# Shaping a minibinder for ribonuclease P protein component 1

The starting design is an 85-residue minibinder that lays a sheet and a long loop against ribonuclease P protein component 1 from a Euryarchaeota archaeon. All structures and binding outcomes here are computer predictions, not measurements.

Target sequence: MSDSIHMPFLARTLTVRSSTDSQLVGLSGTVVDETRRTIALDVGGKTKKLAKNVIDFTLDNEGEIIQGAMVCQRPEDRIHRNYRRN

Starting binder: GAARVRRIARRIARRFDARIVNQHLFRLKGRTYQIFFFRERGAPDDDDNPAPQLLIDVDAGRLVVAARPLGRRMAPEARRLLRQQ

This is the structural model for those sequences.
């Protein structure tokens, strides 16, 4: 199981690596919000809202490409619950 | 540390009449973070939109991002409480 898809996306740099909308390829920005179906990026001070199901992307230029269609969940539903420490 | 950040998040929840409905302590690029999800009293659980969120850098004791309207309303109090310690 990939650890990347179970981590928060908020505050990370998202870069679109492929998309059904070719205009989105290469778009990069800071994740400032996320819903079940969308991710909002700050791109040079402007907010761009992207549908998850049309992009494949990387976070912080890390090598694993995340398929947006596979992460159409709210972050509190996708992220692993915190394991308590004593 | 994480215990202090958790105590601060609980104080914020009480101040804004909310509950913590999820949280996750994690490491990224050698730094420790904690994200908290809240639900305001009387607010419905919205299947499409996430609960309000605070993302905190535990090592720095600093608010990184506040998401959703309630999260943004919480942000000044979060910054104040984190700075006091």
């Amino acid at each position: 199981m990939s650890d990347s898809i179970h981590m928060p996306f908020l505050a990370r740099t998202l870069t679109v690596r492929s998309s059904t909308d070719s205009q989105l390829v290469g778009l990069s920005g800071t994740v400032v919000d996320e819903t079940r179906r969308t991710i909002a990026l700050d791109v040079g001070g402007k907010t761009k809202k992207l549908a998850k199901n049309v992009i494949d992307f990387t976070l912080d230029n890390e090598g694993e490409i995340i398929q947006g269609a596979m992460v159409c969940q709210r972050p509190e539903d996708r992220i692993h619950r915190n394991y308590r420490r004593n | 540390g994480a215990a202090r950040v958790r105590r601060i998040a609980r104080r914020i929840a009480r101040r804004f009449d909310a509950r913590i409905v999820n949280q996750h302590l994690f490491r990224l690029k050698g730094r420790t973070y904690q994200i908290f999800f809240f639900r305001e009293r009387g607010a419905p659980d919205d299947d499409d939109n996430p609960a309000p969120q605070l993302l905190i850098d535990v090592d720095a004791g600093r608010l990184v991002v506040a998401a959703r309207p309630l999260g943004r309303r919480m942000a000044p109090e979060a910054r104040r409480l984190l700075r006091q310690q």

On the binder's sheet, Phe26 and Ile35 rest on the target's Pro8, while Leu55, Val65 and Ala67 gather around its Leu10. The binder's Phe37 covers the target's Pro75, Glu76 and Ile79. In the long loop, Asp45 pairs with the target's Arg74, and Asp48 with its Arg36 and Arg37. Each trial makes replacements in the running best, initially this design.

## The charged loops and the sheet face

Relative to the running best, would p.Lys29Arg be expected to raise or lower binding? Neither; it would likely leave binding about the same. The binder's loop lysine already forms a salt bridge with the target's Asp60. Arginine keeps it and also reaches the target's Glu62, but the binder's Asp48 loses its bridge to the target's Arg36. Lysine stays.

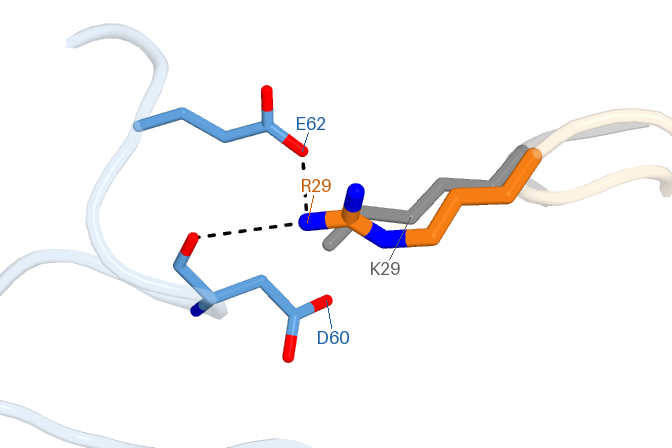
Close-up of p.Lys29Arg with the target's Asp60 and Glu62, showing the old side chain in gray, the new in orange and target residues in blue. In every panel, a dashed line is a polar contact in that particular model; the text follows the consensus of the predictions, so the two can differ.

Does p.Asp48Tyr + p.Gln53Val + p.Leu55Val improve predicted binding, or is it a liability? It is a liability, and is dropped. Both valines, on the third strand, touch the target's Leu10. Tyr48, however, finds no lasting partner, whereas aspartate pairs with the target's Arg36 and Arg37 and makes a backbone hydrogen bond to the former. Removing an acid from this basic patch is a plausible cause, though it is not tested alone.

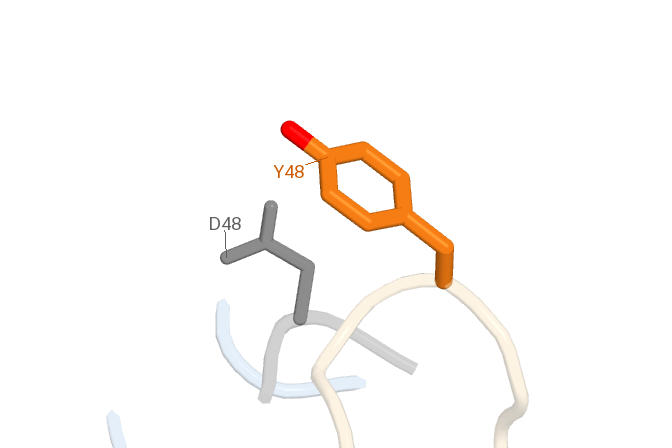
Close-up of p.Asp48Tyr, with the old binder laid onto the new pose and no target residue near enough to draw.

Does p.Leu25Asn + p.Phe37Val confer improved recognition of the target? No, predicted recognition worsens. Asn25 gains a hydrogen bond to the target's Asn82, but Val37, on the second strand, reaches only Glu76 of the target patch that phenylalanine covers. The binder's long loop also loses bonds to the target's Arg36 and Arg74. Neither replacement is kept.

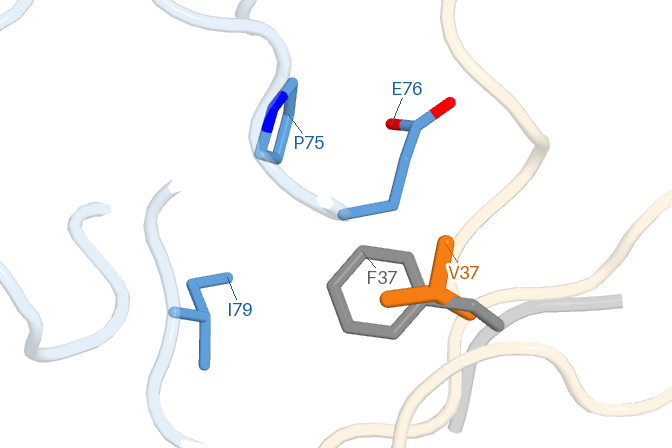
Close-up of p.Phe37Val with the target's Pro75, Glu76 and Ile79.

If only variants with better predicted binding go forward, does p.Leu55Gln qualify? It qualifies; modelled binding goes up, making this the running best. Leucine lies against the target's Leu10, while glutamine lies against its Pro8. Some packing is lost nearby, but the binder's His24 and Ile35 now engage the target's Ile79, and Leu28 reaches its Met7. Since glutamine makes no hydrogen bond to the target, the benefit may lie in how the sheet settles.

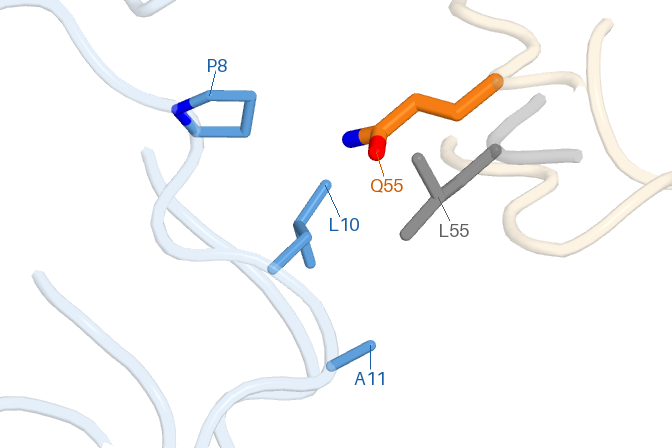
Close-up of p.Leu55Gln with the target's Pro8, Leu10 and Ala11.

Should p.Phe37Trp + p.Ala51Val + p.Arg68Lys bind less or more avidly than the running best? Far less avidly, by prediction, and it is discarded. Beforehand, the binder's Phe37 and Ala51 both touch the target's Glu76, and Arg68 pairs with its Asp33. Larger side chains might crowd Glu76, but the variant has no reliable placement on the target, so contacts cannot settle the cause.

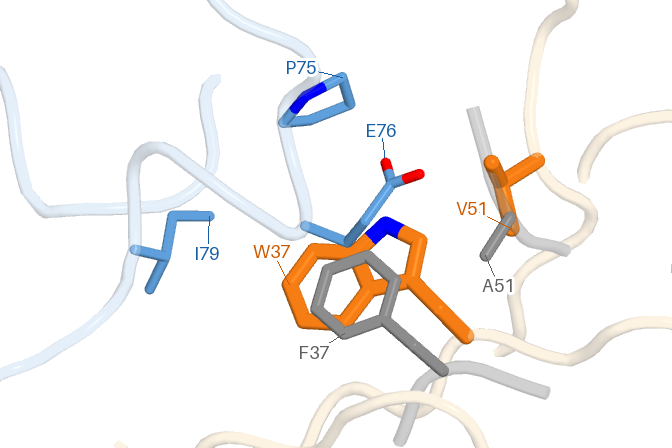
Close-up of p.Phe37Trp + p.Ala51Val with the target's Pro75, Glu76 and Ile79.

## The long loop and its neighboring strands

Would p.Ala51Pro + p.Gln55Leu be expected to raise or lower binding? Lower it, most likely, so the running best stands. Proline still touches the target's Glu76 but lacks the backbone NH with which alanine can hydrogen-bond to it. Leu55 returns to the target's Leu10, and the binder's Ile35 leaves the target's Ile79. Undoing the helpful glutamine could be enough to explain the decline.

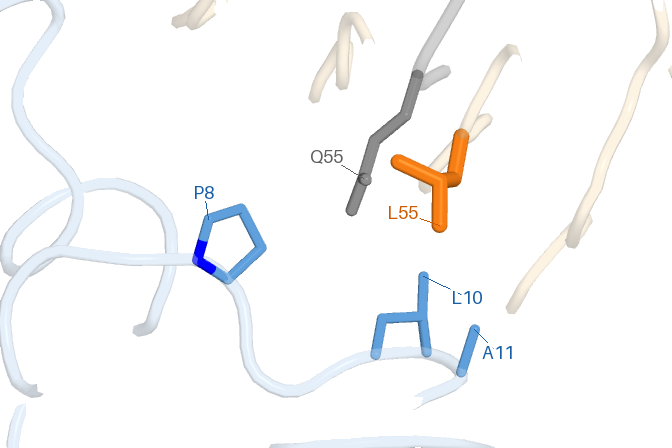
Close-up of p.Gln55Leu with the target's Pro8, Leu10 and Ala11.

Is p.Leu28Trp + p.Phe37Asn + p.Asn49Tyr predicted to help binding, or is it a liability? It is a severe liability and is set aside. Trp28 keeps leucine's contacts and adds a hydrogen bond to the target's Asp60, while Tyr49 remains marginal. Small, polar Asn37 gives up the target's Pro75, and the binder's Asp45 and Asp46 release its Arg74. Those losses probably outweigh the new bond.

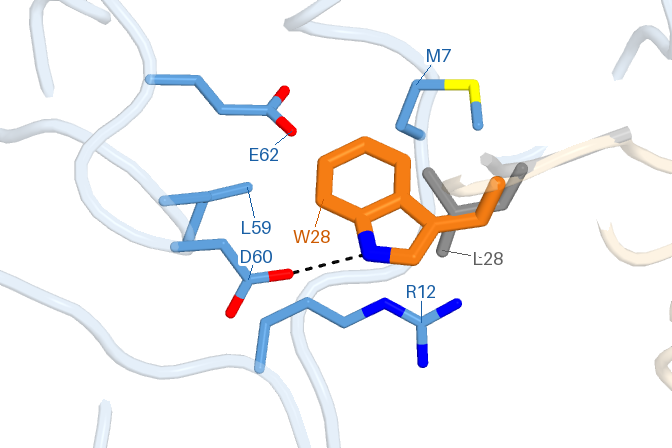
Close-up of p.Leu28Trp with the target's Met7, Arg12, Asp60 and Glu62.

Does p.Pro50Leu + p.Gln53Arg + p.Gln55Phe improve recognition in the model? No, recognition worsens sharply, and the set is dropped. Arg53 gains a salt bridge to the target's Glu76, but Leu50 trades the target's Pro75 for Arg74, and Phe55 leaves its Pro8 for Leu10 and Ala11. The binder's His24, Leu28 and Ile35 lose the contacts that arrived with Gln55. Losing proline may also loosen the loop.

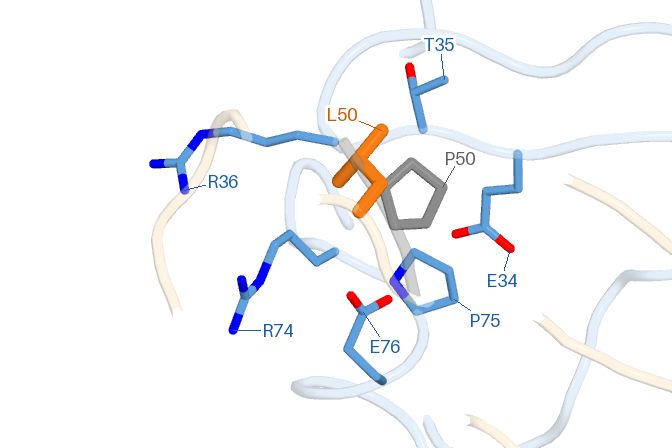
Close-up of p.Pro50Leu with the target's Thr35, Arg74 and Pro75.

Does p.Ala18Val + p.Phe26Tyr + p.Ala51Arg earn a place on predicted binding? It does not; binding is expected to fall. Position 18 stays off the interface, and tyrosine covers the target's Met7 and Pro8 as phenylalanine does. Arg51 pairs with the target's Glu76 but brings positive charge near its Arg74, which loses a hydrogen bond to the binder's Asp46. Repulsion is one possible explanation.

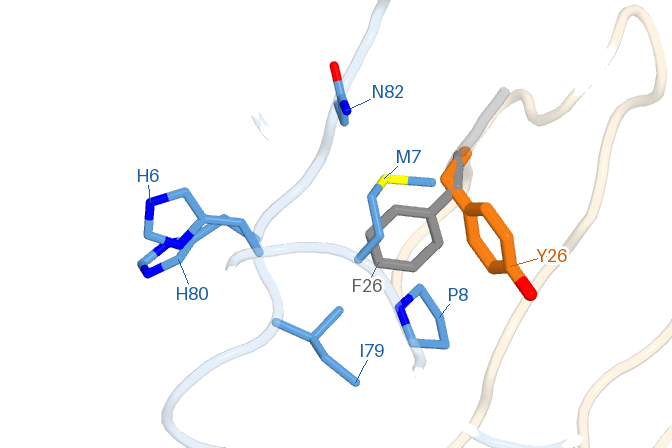
Close-up of p.Phe26Tyr with the target's Met7, Pro8, Ile79 and His80.

## The first two strands and the loop beside Glu76

Is p.Phe37Tyr + p.Arg39Lys + p.Asn49Val predicted to bind less or more avidly? Less avidly, so it is not kept. Tyr37 retains the ring's packing and adds the target's Ile79. Lys39 avoids arginine's close approach to the target's Arg74, and Val49 makes no lasting contact. These changes look harmless, yet the binder's His24 and Ile35 lose the target's Ile79, and Leu28 loses its Met7. The cost may be indirect.

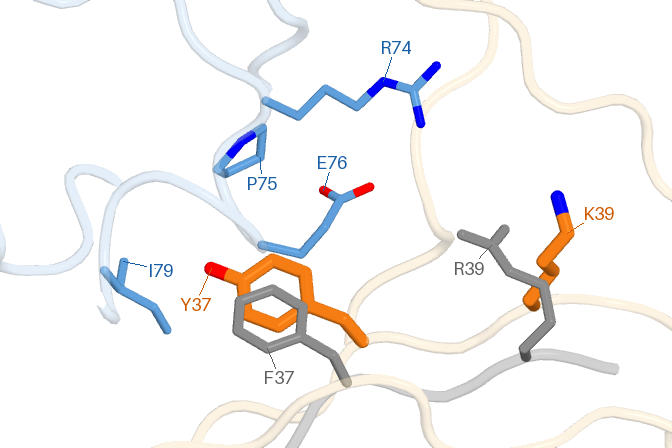
Close-up of p.Phe37Tyr + p.Arg39Lys with the target's Arg74, Pro75, Glu76 and Ile79.

Would p.Leu25Pro + p.Arg27Glu be expected to raise or lower binding? Raise it, most likely, and both enter the running best. Before and after, these first-strand positions only graze the target, at Arg81 and Met7 respectively. The binder's Ile35 regains the target's Pro8, but contacts explain little here. Altered strand shape or reduced positive charge might contribute.

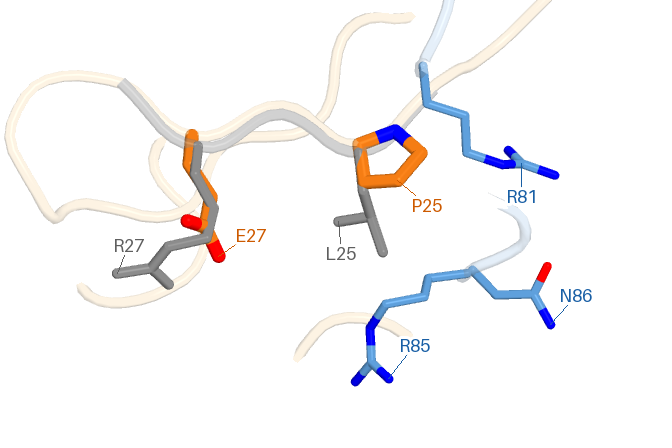
Close-up of p.Leu25Pro + p.Arg27Glu with the target's Arg81, Arg85 and Asn86.

Does p.Ala51Arg alone improve predicted binding, or is it a liability? It is a liability, so alanine stays. Arginine preserves the backbone hydrogen bond and packing with the target's Glu76, but again approaches its Arg74, which loses its salt bridge to the binder's Asp45. This isolated replacement strengthens the inference that positive charge fits poorly here.

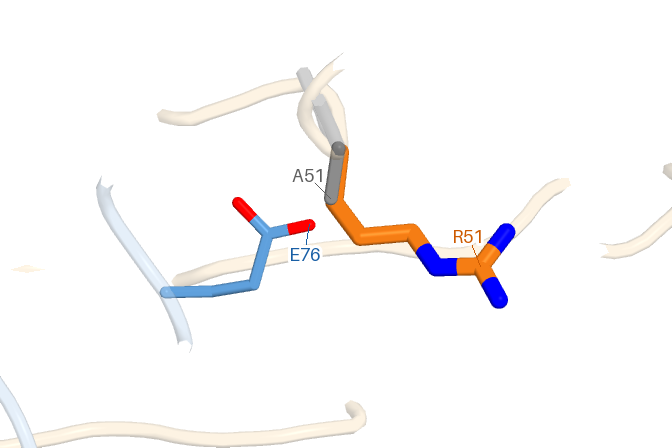
Close-up of p.Ala51Arg with the target's Glu76.

Does p.Phe26Tyr + p.Ala51Pro confer improved recognition? Yes, predicted recognition improves, and the pair is carried forward. Tyr26 stays on the target's Met7 and Pro8, and Pro51 rests on its Glu76 without the hydrogen bond. The binder's Asp47 gains a backbone bond to the target's Arg36 and a salt bridge to its Arg37. Proline may favor a useful loop shape, though neither replacement is isolated. Both appear in earlier losing sets, so their companions or background evidently matter.

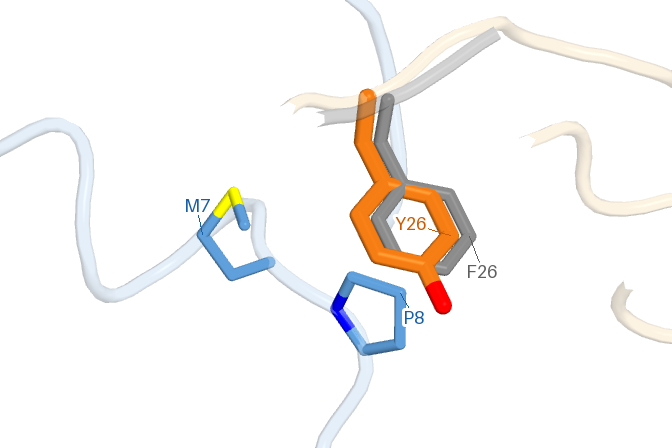
Close-up of p.Phe26Tyr with the target's Met7 and Pro8.

## The polar rim

Judged on predicted binding, does p.Arg39Gln + p.Asp45Phe + p.Pro51Glu qualify? It does not; modelled binding drops steeply. Position 39 has no lasting contact either way. Phe45 touches the target's Arg74 but cannot replace aspartate's salt bridge. Glu51 supplies one, while placing negative charge beside the target's Glu76. The binder's Asp47 also loses bonds to the target's Arg36 and Arg74, suggesting a disturbed loop.

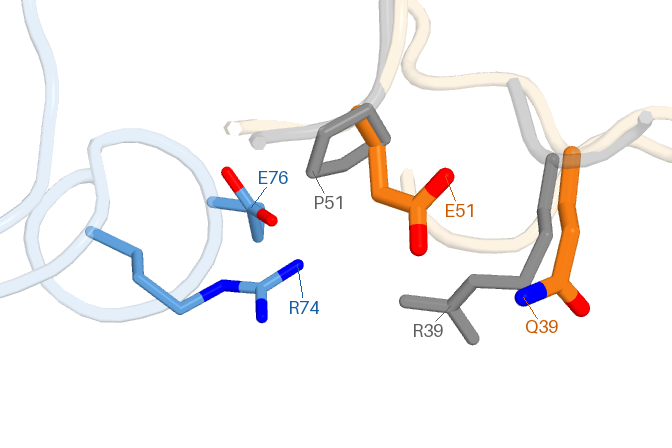
Close-up of p.Pro51Glu + p.Arg39Gln with the target's Arg74 and Glu76.

Should p.Val21Ile + p.Asn22Arg + p.Lys29Arg bind less or more avidly than the running best? More avidly, by prediction, and it becomes the running best. Position 21 remains out of contact. Arg22, on the first strand, keeps asparagine's hydrogen bond to the backbone of the target's Glu76, packs against that residue and pairs with its Asp77. Arg29 keeps the bridges to the target's Asp60 and Glu62 and adds packing on Asp60. Given its earlier neutral result, Arg22 is the likelier contributor, though unproven.

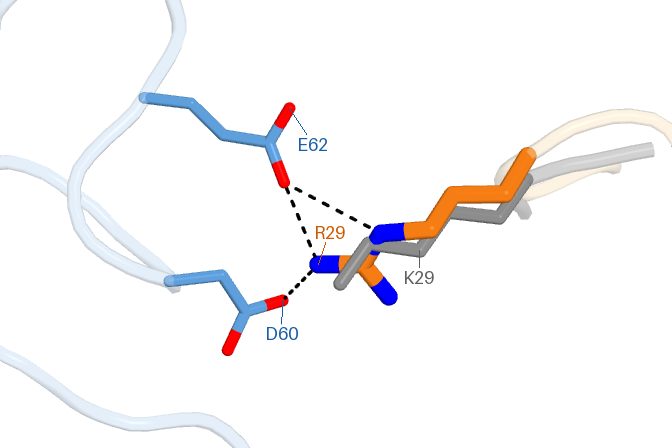
Close-up of p.Lys29Arg with the target's Asp60 and Glu62.

Would p.Gln23Glu + p.Gln55Leu be expected to raise or lower binding? Lower it, most likely, and both are dropped. Position 23 has no lasting target contact in either form. Leu55 again shifts from the target's Pro8 to Leu10, while the binder's His24 and Ile35 lose the target's Ile79. This fits the preference for glutamine, although the added charge could also matter.

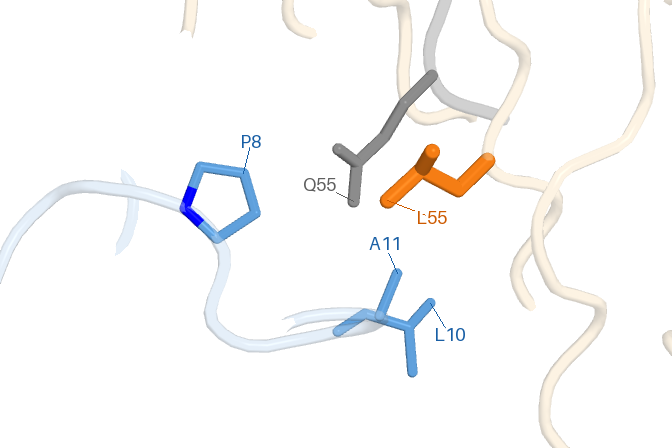
Close-up of p.Gln55Leu with the target's Pro8, Leu10 and Ala11.

Does p.Pro52Ala help predicted binding, or is it a liability? Neither; it is roughly neutral, and proline stays. Neither loop residue holds the target directly. The binder's Arg39 gains a bridge to the target's Glu76 but nears its Arg74, while Phe37 and Asp47 lose some contact. These shifts may cancel.

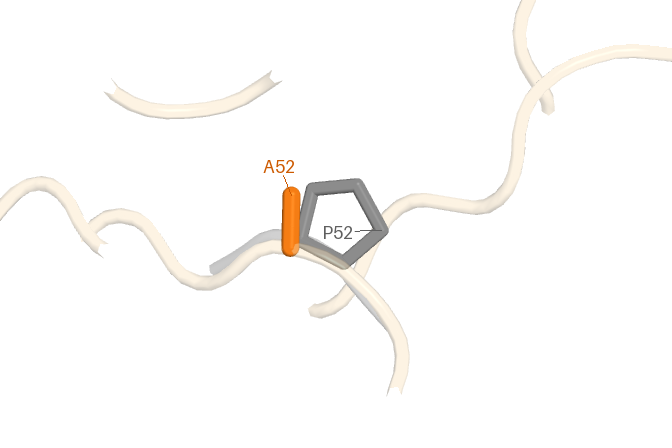
Close-up of p.Pro52Ala, with no target residue near enough to draw.

Does p.Arg22Tyr + p.Pro51Asn confer improved recognition? No, predicted recognition worsens, and the pair is discarded. Tyr22 hydrogen-bonds to the backbone of the target's Ile79, but gives up the bridge to its Asp77 and the bond to its Glu76. Asn51 gains a hydrogen bond to that glutamate, which apparently cannot offset losing arginine's charge, proline's rigidity or both.

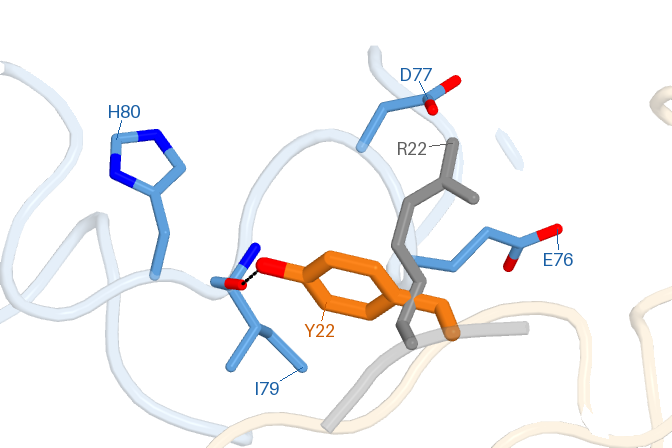
Close-up of p.Arg22Tyr with the target's Glu76, Asp77, Ile79 and His80.

## What the target favors

The overall best carries p.Val21Ile + p.Asn22Arg + p.Leu25Pro + p.Phe26Tyr + p.Arg27Glu + p.Lys29Arg + p.Ala51Pro + p.Leu55Gln. It is predicted to bind far better than the start, with a confidently modelled interface.

Final binder: GAARVRRIARRIARRFDARIIRQHPYELRGRTYQIFFFRERGAPDDDDNPPPQLQIDVDAGRLVVAARPLGRRMAPEARRLLRQQ

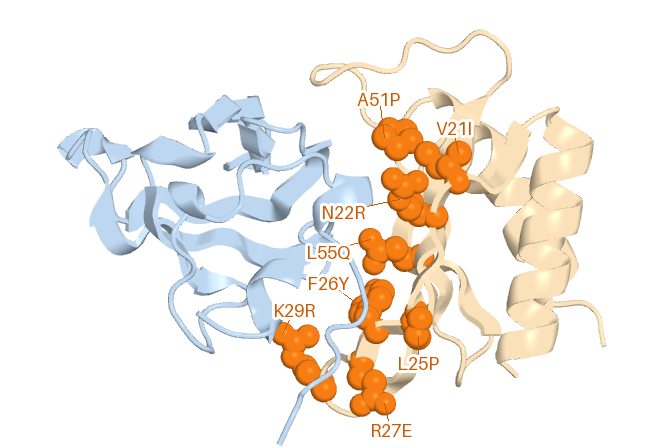
The whole final complex, with the target in pale blue, the binder in pale orange and side chains that differ from the start as orange spheres.

The predictions favor a nonpolar sheet face, with the binder's Tyr26, Leu28 and Ile35 over the target's Met7 and Pro8, and Phe37 across its Pro75, Glu76 and Ile79. The binder's His24 hydrogen-bonds to the backbone of that Ile79. At binder position 55, glutamine is preferred to leucine, despite the nonpolar surroundings.

Around this face, they favor matched charges: binder arginines at 22, 29 and 68 facing the target's Asp77, Asp60/Glu62 and Asp33 respectively, and loop aspartates at 45 and 47 facing its Arg36, Arg37 and Arg74 patch. Compact prolines suit binder positions 50 and 51.

They disfavor arginine at binder position 51 and, less certainly, glutamate, since the target presents both charges there. Every set that replaces the binder's Phe37 or removes a loop aspartate also fares worse, though none isolates that change. Above all, the predictions discourage gaining a local contact at the expense of the loop's salt bridges or the sheet's fit.